Study Questions on a Minibinder for a Cyclophilin-like Domain

The target is a cyclophilin-like domain-containing protein from Alicyclobacillus, and the binder is a minibinder of 71 residues.

Target sequence: MPRTIELGEDALTIRLSGLTSIAAFKRKIVIPYKFIANVDTAAPNLQSLIRLGGTSIGDIQDGHFWHGEDWYFLSYEHPDKVISLTLNDYYIGDRLYKVIVVGVDSHQDMKAMIEAKLDHH

Starting binder sequence: MSEEEKFLEALYENAVQIMMENGVSEEEAREIIEDGKDELAEYAKRYGFGKTPEEAIREVLKLLMKHVNNQ

Folding the sequences together gives this model.
Amino acid sequence: MPRTIELGEDALTIRLSGLTSIAAFKRKIVIPYKFIANVDTAAPNLQSLIRLGGTSIGDIQDGHFWHGEDWYFLSYEHPDKVISLTLNDYYIGDRLYKVIVVGVDSHQDMKAMIEAKLDHH
Amino acid sequence: MSEEEKFLEALYENAVQIMMENGVSEEEAREIIEDGKDELAEYAKRYGFGKTPEEAIREVLKLLMKHVNNQ
Repeated sequence: MPRTIELGEDALTIRLSGLTSIAAFKRKIVIPYKFIANVDTAAPNLQSLIRLGGTSIGDIQDGHFWHGEDWYFLSYEHPDKVISLTLNDYYIGDRLYKVIVVGVDSHQDMKAMIEAKLDHH
Repeated sequence: MSEEEKFLEALYENAVQIMMENGVSEEEAREIIEDGKDELAEYAKRYGFGKTPEEAIREVLKLLMKHVNNQ
């Protein structure tokens, strides 16, 4: 499984493996629930936004995208079978990440479970 | 060690070095590469012919990013 989501008490952990972790230069992404503004099961149209902006996309490495001062992480094969996280003030290093999208099995069940955690926080 | 095995070992080592240049610790970089090395080797065999290990790993990383982003 190239991507899995684990729900901890205070944070969601995305675990990456195989080629996915190589491409991302990362084995895991830890997101405290307080930084998650919204959860969806379809990828937003970020490529259209980037194209409409006309801005040179910065160096794209490992599923990481840069537009202006904002960063995005995209790792999926089917844009309607994902977990899409809209984030507030979430940094990885000095990079502000606005949206993280990962393809996962049972994405509808996962959305419900994440929403339950967000409601409890 | 076979010529293929020597190439693959150099490929993995270059991958680790690229990750370290991008701020990944050596320990984490080696764990990441070990976890995906068989798949990485398959990509390198398919797309790295006629290249040095360093050229091959950079090409493979580019292809991995294109695959993730193409719909």

Every structure and every outcome below is computed, judged from the modelled interface between the two proteins, and none of it has been measured in a laboratory.

The first trial makes two mutations in the starting design, which serves as the current lead. N22→R sits near the end of the binder's helix 1, where N22 rests against the target's F25. E28→D sits early in helix 2, where E28 only grazes the target's K26 and R27. Is N22→R with E28→D an upgrade?

No, a downgrade, by prediction. R22 still lies against F25, but D28 has no steady contact with the target, and the whole binder shifts in its modelled pose. Aspartate is shorter than glutamate, which may be why it loses touch with the two basic residues. The two mutations came together, so neither can be blamed alone. The starting design stays the lead.

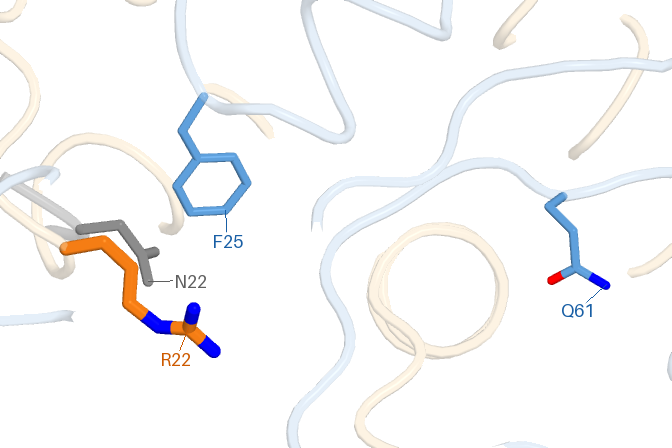
Close-up of N22→R with the target's F25 and Q61; the old side chain is gray, the new one orange and the target's residues blue. The close-ups each come from a single predicted structure, whose polar contacts are dashed; a bond that most other predictions lack is treated as absent in the text.

The next trial turns to the middle of helix 2, where the binder's I32 nestles among the target's S21, I22, F25, K26 and R27. The mutation is I32→D. Classify its effect on binding to the target as increased, decreased, or unchanged.

Decreased, and by a large margin in the prediction. With D32 the model can no longer place the binder on the target with any confidence, so there are no new contacts to read. A likely reason is that a small charged side chain cannot replace the greasy contact isoleucine makes with I22 and F25. The lead is unchanged.

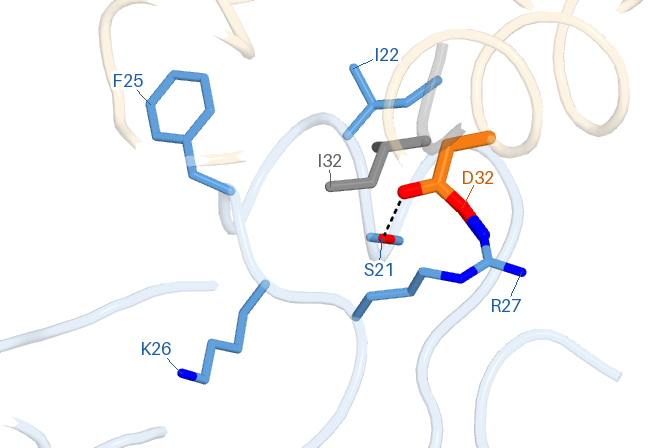
Close-up of I32→D with the target's S21, I22, F25, K26 and R27.

Back at the end of helix 1, N22 of the current lead touches only the target's F25. This trial makes the single mutation N22→F. Is it a neutral change as far as binding goes?

No, it's predicted to be beneficial. F22 keeps the contact with F25, now ring against ring, and its backbone forms an H-bond to the target's R95. Elsewhere, the binder's E28 gains a salt bridge with the target's K26. The likely reason is that a large aromatic side chain suits the aromatic F25 better than a small polar one. N22→F is carried forward in the new lead.

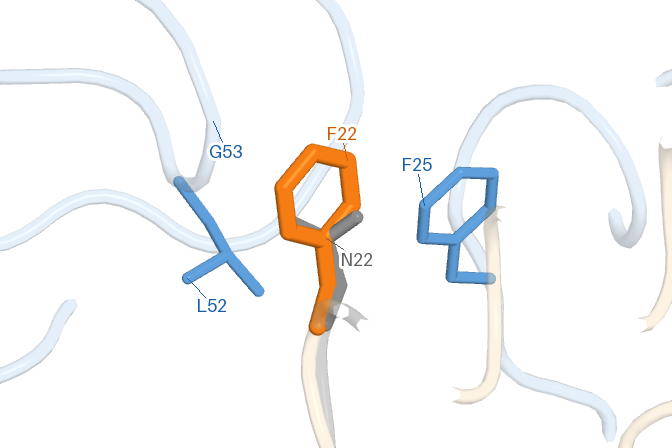
Close-up of N22→F with the target's F25, L52 and G53, the old binder laid onto the new pose.

Helix 3 also faces the target. In the current lead its M65 lies against the target's A23, F25 and Q61. The trial swaps one greasy side chain for another, M65→L. Claim: the M65→L variant and the current lead bind the target about equally. True or false?

False; the variant is predicted to bind worse. L65 keeps A23 and picks up D62, but loses F25 and Q61. Leucine is shorter than methionine, which probably limits its reach. The lead keeps M65.

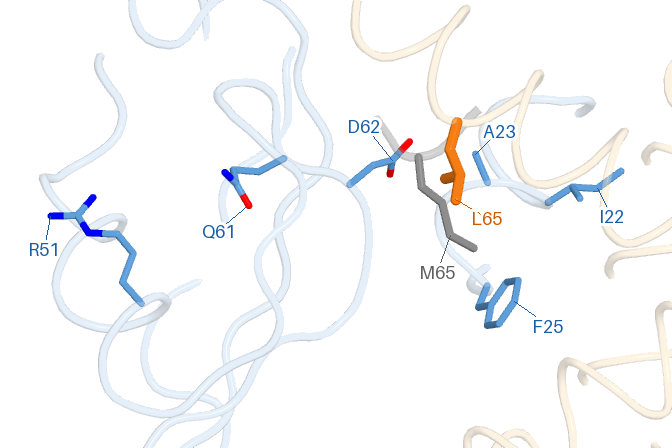
Close-up of M65→L with the target's I22, A23, F25, R51, Q61 and D62.

Just past helix 3, in the loop near the binder's end, V68 makes only a glancing contact with the target's Y76. The mutation V68→K puts a long, positively charged side chain there. What happens to binding if we go with V68→K?

Binding gets weaker, according to the model. K68 merely brushes the target's D59, while the pose shifts and useful contacts vanish elsewhere: F22's backbone H-bond to R95, E28's salt bridge with K26, and M65's contact with Q61. The new lysine gains little to offset those losses, though the contacts don't show why the pose moves. The mutation is dropped.

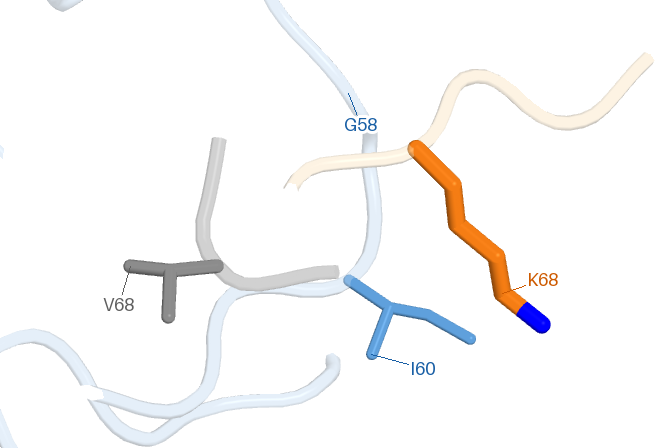
Close-up of V68→K with the target's G58 and I60, the old binder laid onto the new pose.

Three mutations arrive together in this trial. E3→L, in helix 1, and H67→G, in the loop after helix 3, replace residues with no steady contact with the target. M65→Q replaces the methionine that touches the target's A23, F25 and Q61. Would you kindly tell me whether the E3→L, M65→Q, H67→G variant is a gain or a loss for binding, in your view?

Seemingly neither; the prediction is a wash. Q65 stays against A23 and adds an H-bond to its backbone, but gives up F25 and Q61. The pose shifts, and F22's backbone loses its H-bond to R95. L3 and G67 still have no steady contact. Gains and losses may roughly cancel, though the bundle hides each mutation's share. The lead stays as it was.

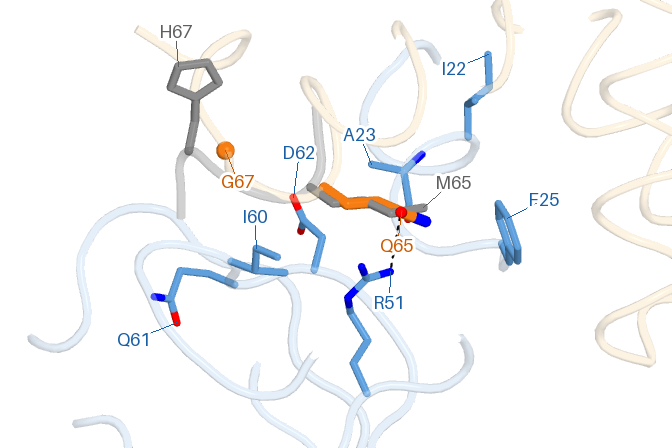
Close-up of M65→Q and H67→G with the target's I22, A23, F25, R51, I60, Q61 and D62.

On helix 1, one turn before F22, the binder's M19 sits against the target's I22 and F25. This trial shortens it to a small polar residue, M19→S. Is M19→S an upgrade?

No, a downgrade, and a large one in the prediction. The model finds no placement of this variant that it can trust, so S19's contacts cannot be described. Serine is both smaller and more polar than methionine, so the likely cause is lost greasy contact with I22 and F25. M19 remains in the lead.

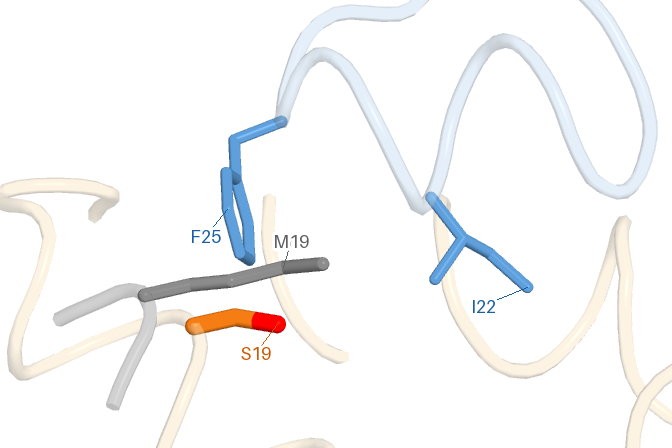
Close-up of M19→S with the target's I22 and F25.

Further along helix 2, the binder's E39 lies against the target's L19. The mutation E39→D keeps the negative charge but shortens the side chain. Classify the effect of E39→D on binding to the target as increased, decreased, or unchanged.

Decreased, the model predicts. D39 still rests on L19, and no other contact is seen to change, so the listed contacts don't explain the drop. The shorter side chain may simply fit L19 less well, but that is a guess. The lead keeps E39.

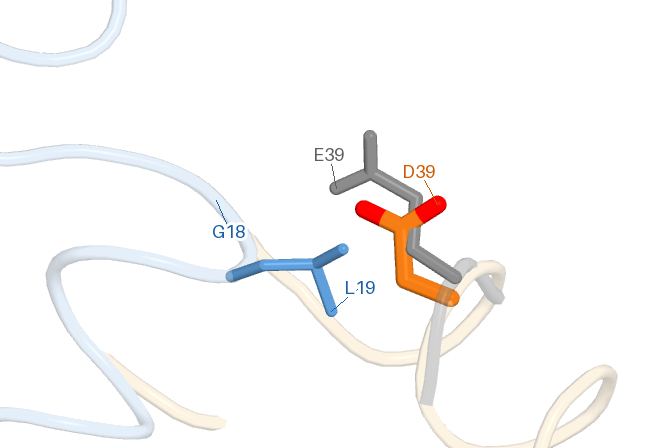
Close-up of E39→D with the target's G18 and L19.

Another bundle of three. V24→T falls in the loop between helices 1 and 2, where V24 touches the target's F25. V60→L is in helix 3, at a residue with no steady target contact. M65→Q returns at the position that touches A23, F25 and Q61. Is V24→T with V60→L and M65→Q a neutral change as far as binding goes?

No, it's beneficial, as predicted. T24 forms an H-bond to the backbone of F25. Q65 forms one to the backbone of A23 and touches A23, Q61 and D62, while E28 now also rests on R27. L60 still makes no steady contact. The likely reason is that the two new polar side chains can bond to the target's backbone where the greasy ones could not, but no trial separates the three. All three are carried into the new lead.

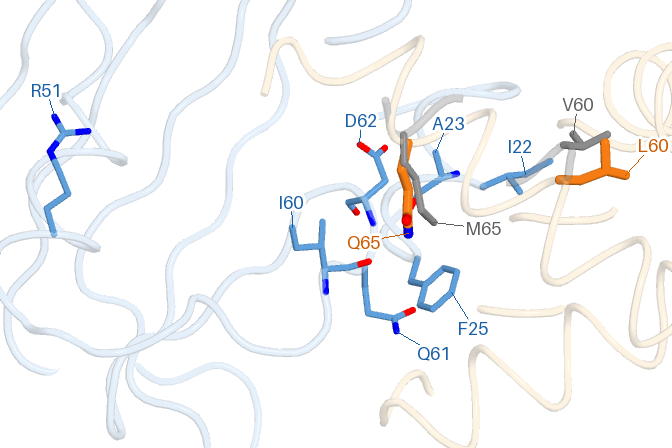
Close-up of M65→Q and V60→L with the target's I22, A23, F25, R51, I60, Q61 and D62.

This trial changes three residues that all touch the target. F22→N replaces a ring that now lies against F25, H64, W71 and R95, with a backbone H-bond to R95. D35→E, in helix 2, replaces an aspartate with a salt bridge to R27 and an H-bond to the backbone of G18. Q65→K replaces the glutamine bonded to the backbone of A23. Claim: the F22→N, D35→E, Q65→K variant and the current lead bind the target about equally. True or false?

False; the variant is predicted to bind far worse. N22 touches only F25. E35 keeps the salt bridge with R27 and meets S17, but loses the bond to G18. K65 gains a salt bridge with D62 yet loses its bond to A23. Losing the large ring is a plausible cause, though three mutations share the result. None is kept.

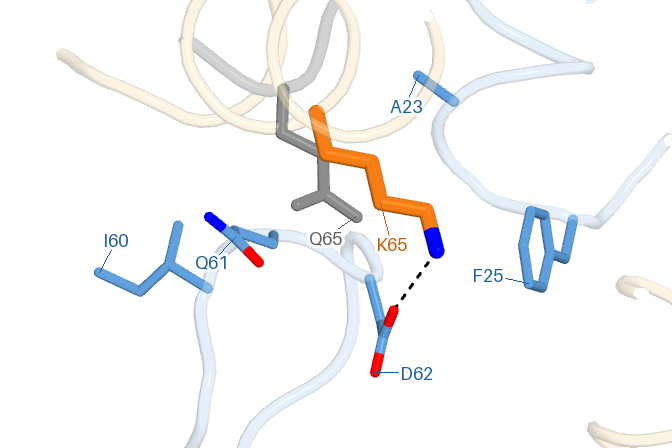
Close-up of Q65→K with the target's A23, F25, I60, Q61 and D62.

Attention returns to the binder's I32, in the middle of helix 2 and surrounded by the target's S21, I22, F25, K26 and R27. This time the replacement is longer than aspartate and uncharged: I32→Q. What happens to binding if we go with I32→Q?

Binding gets much weaker in the prediction. Once more the model has no trustworthy placement for the binder, so Q32's contacts are unknown. Since glutamine has no charge, polarity alone may be enough to spoil this greasy spot. The lead keeps I32.

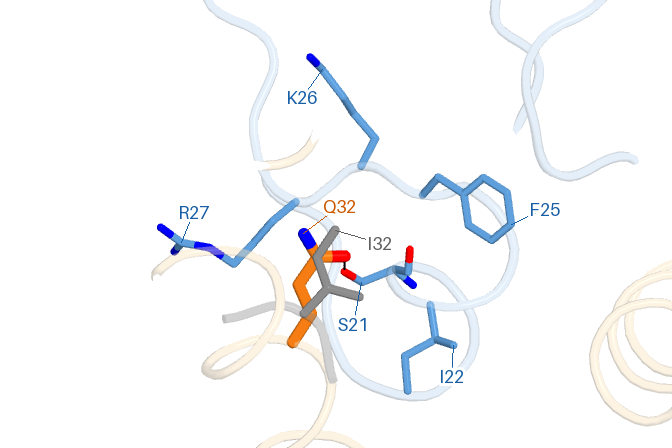
Close-up of I32→Q with the target's S21, I22, F25, K26 and R27.

Here F22→E puts an acid where the ring touches F25, H64, W71 and R95. It comes with two mutations in helix 2: E31→D, where E31 just grazes R27, and E39→V, where E39 lies on L19. Would you kindly tell me whether the F22→E, E31→D, E39→V variant is a gain or a loss for binding, in your view?

Seemingly a loss, on the computed evidence. E22 retains only F25. D31 gains a salt bridge with R27, and V39 stays on L19, but the pose shifts. The binder's I18 leaves F25 and its I33 leaves I22, although D35 picks up S17. The likely reason is that the new salt bridge doesn't make up for the lost greasy and aromatic contact, but the bundle can't assign the blame. The lead stands.

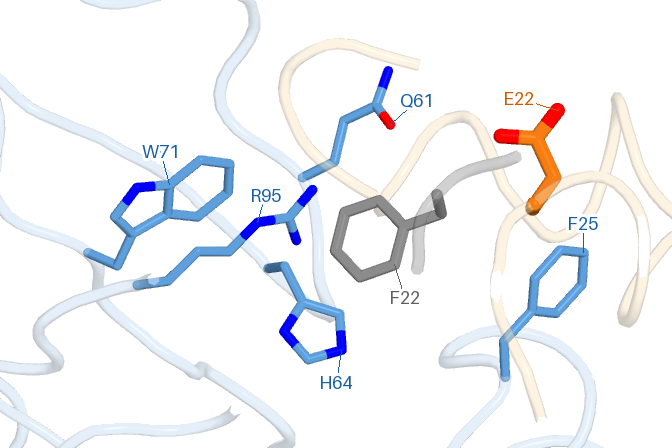
Close-up of F22→E with the target's F25, Q61, H64, W71 and R95.

Three contact residues change together. E28→S removes an acid that has a salt bridge with K26 and an H-bond to the backbone of R27. D35→N removes the charge that pairs with R27, at a residue also bonded to the backbone of G18. L64→I, in helix 3, reshapes a greasy contact with L19. Is E28→S with D35→N and L64→I an upgrade?

No, a downgrade, with a large predicted loss. S28 has no steady contact. N35 keeps the bond to G18 but not the salt bridge, and I64 stays on L19. Removing two negative charges beside the basic K26 and R27 is a likely reason, though the trial can't separate the mutations. All three are dropped.

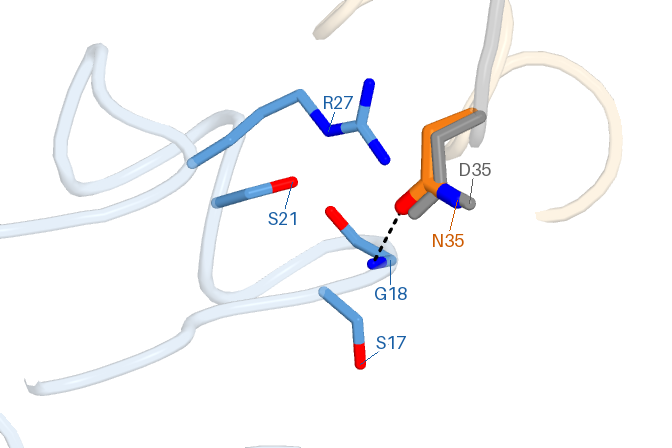
Close-up of D35→N with the target's S17, G18, S21 and R27.

Two residues without steady target contact change next: D38→E in helix 2, and H67→G in the loop after helix 3. Classify the effect of D38→E with H67→G on binding to the target as increased, decreased, or unchanged.

Increased, in the model's estimate. E38 still makes no steady contact, and G67 only skims D62. Nearby, Q65 gains a backbone-to-backbone H-bond with D62, while E28 loses its salt bridge with K26. Glycine's lack of a side chain may help the chain settle near D62, but the contacts don't prove it, and the two mutations aren't separated. Both go into the new lead.

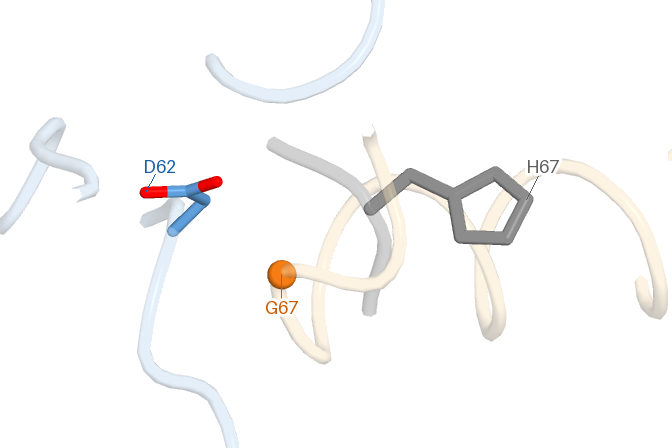
Close-up of H67→G with the target's D62.

In the current lead the binder's E28, early in helix 2, forms an H-bond to the backbone of the target's R27. The mutation E28→R reverses its charge. Is E28→R a neutral change as far as binding goes?

No, it's detrimental, and the predicted loss is large. The model can't settle on a placement for the binder, so no contacts can be credited to R28. A likely reason is repulsion: a positive side chain would come close to the target's positive K26 and R27. E28 stays.

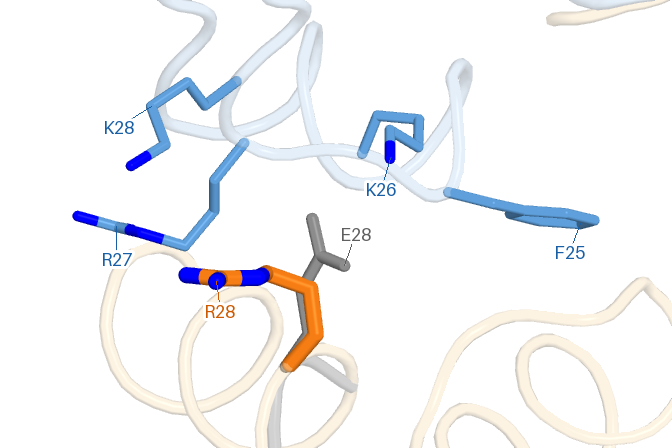
Close-up of E28→R with the target's F25, K26, R27 and K28, the variant laid onto the earlier design's pose.

F22 is tested on its own here. In the current lead it touches F25, H64, W71 and R95, and its backbone bonds to R95. The mutation is F22→D, which sets an acid near a basic residue. Claim: the F22→D variant and the current lead bind the target about equally. True or false?

False; the variant is predicted to bind far worse. D22 does form a salt bridge with R95 and still touches F25, but H64 and W71 are lost, as are Q65's contact and backbone H-bond with D62. Most likely one salt bridge can't repay the loss of a large aromatic surface. The lead keeps F22.

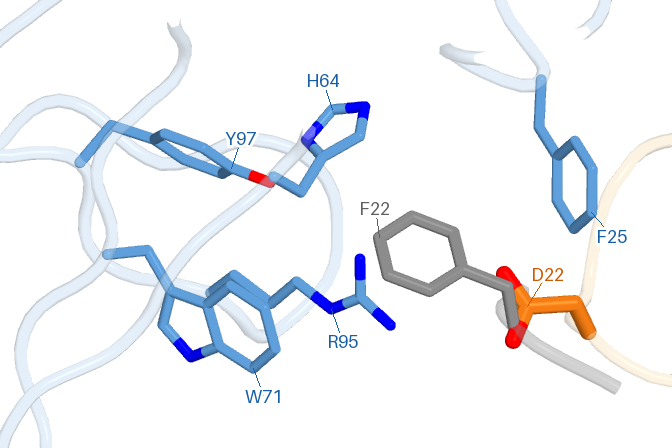
Close-up of F22→D with the target's F25, H64, W71, R95 and Y97.

Now I32→H. The isoleucine still sits in helix 2 among S21, I22, F25, K26 and R27, and histidine offers a ring, though a polar one. What happens to binding if we go with I32→H?

Binding gets much weaker, the model suggests. Again there is no reliable placement, and so no contacts to report for H32. A ring by itself doesn't rescue the position; its polarity probably suits the greasy surroundings poorly. I32 remains.

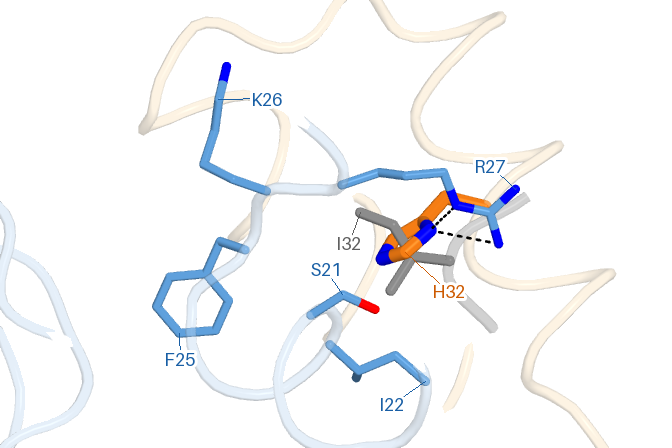
Close-up of I32→H with the target's S21, I22, F25, K26 and R27.

Two neighbours in helix 3 change together. L64→I alters the residue resting on L19. Q65→W replaces a glutamine that bonds to the backbone of A23, touches A23, I60 and D62, and shares backbone H-bonds with Q61 and D62. Would you kindly tell me whether the L64→I, Q65→W variant is a gain or a loss for binding, in your view?

Seemingly a loss, by prediction. I64 still lies on L19. W65 touches A23 and D62, but none of the H-bonds at this position remains. Tryptophan is probably too bulky to sit as glutamine does, though L64→I may share the blame. The lead is kept.

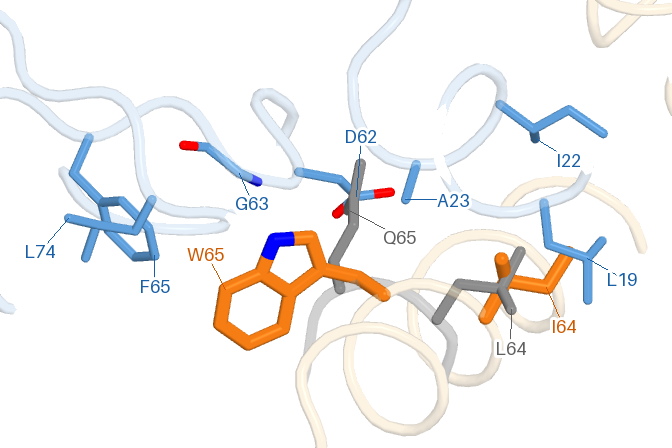
Close-up of Q65→W and L64→I with the target's L19, I22, A23, D62, G63, F65 and L74.

Finally, F22→N restores the starting design's residue within the current lead, putting at stake the ring's contacts with F25, H64, W71 and R95 and the backbone H-bond to R95. Is F22→N an upgrade?

No, a downgrade, and the predicted loss is large. N22 touches only F25, the pose shifts, and Q65 loses its backbone H-bond with D62. The small polar side chain probably covers too little of the aromatic surface. The lead holds.

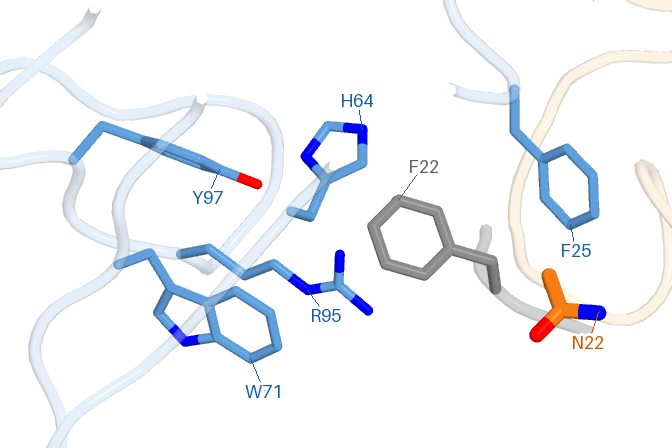
Close-up of F22→N with the target's F25, H64, W71, R95 and Y97.

The overall best is therefore the lead that came out of the D38→E with H67→G trial. It differs from the start by N22→F, V24→T, D38→E, V60→L, M65→Q and H67→G, and is predicted to be far better than the starting design.

Final binder sequence: MSEEEKFLEALYENAVQIMMEFGTSEEEAREIIEDGKEELAEYAKRYGFGKTPEEAIRELLKLLQKGVNNQ

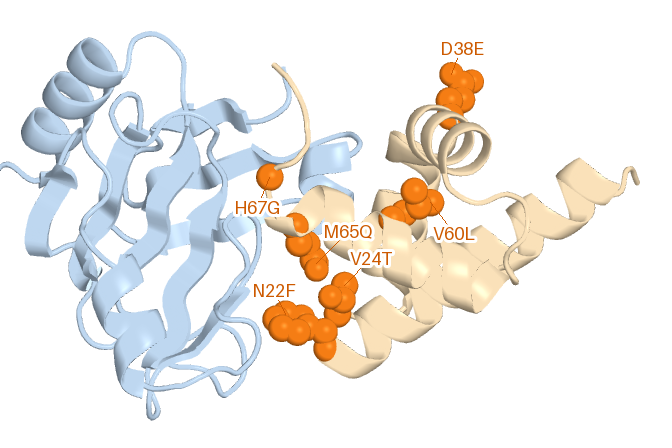
The whole final complex, with the target pale blue, the binder pale orange, and the side chains that differ from the start shown as orange spheres.

What does this target want from a binder? The predictions favor a greasy core around the target's I22 and F25, supplied by the binder's M19 and I32. Position 32 should stay greasy, since aspartate, glutamine and histidine each cost a great deal there. Serine at 19 does too.

Position 22 wants a large aromatic side chain to cover F25, H64 and W71. Phenylalanine helped on its own, while asparagine and aspartate each lost heavily on their own, even with aspartate's salt bridge to R95. Glutamate also lost, but in a bundle.

Beside the basic K26 and R27, the predictions favor acids. Arginine at 28 is strongly disfavored. Aspartate at 35, which reaches both R27 and the backbone of G18, looks worth keeping, but its replacements were tested only in bundles. At 39, glutamate is preferred to the shorter aspartate.

At 65, glutamine can bond to the backbone of A23, and it appears in the best design. Leucine did worse than the methionine that preceded it, while lysine and tryptophan lost in bundles, so glutamine's own advantage is likely but unproven. Threonine at 24 and glycine at 67 carry the same doubt. Lysine at 68 is best avoided.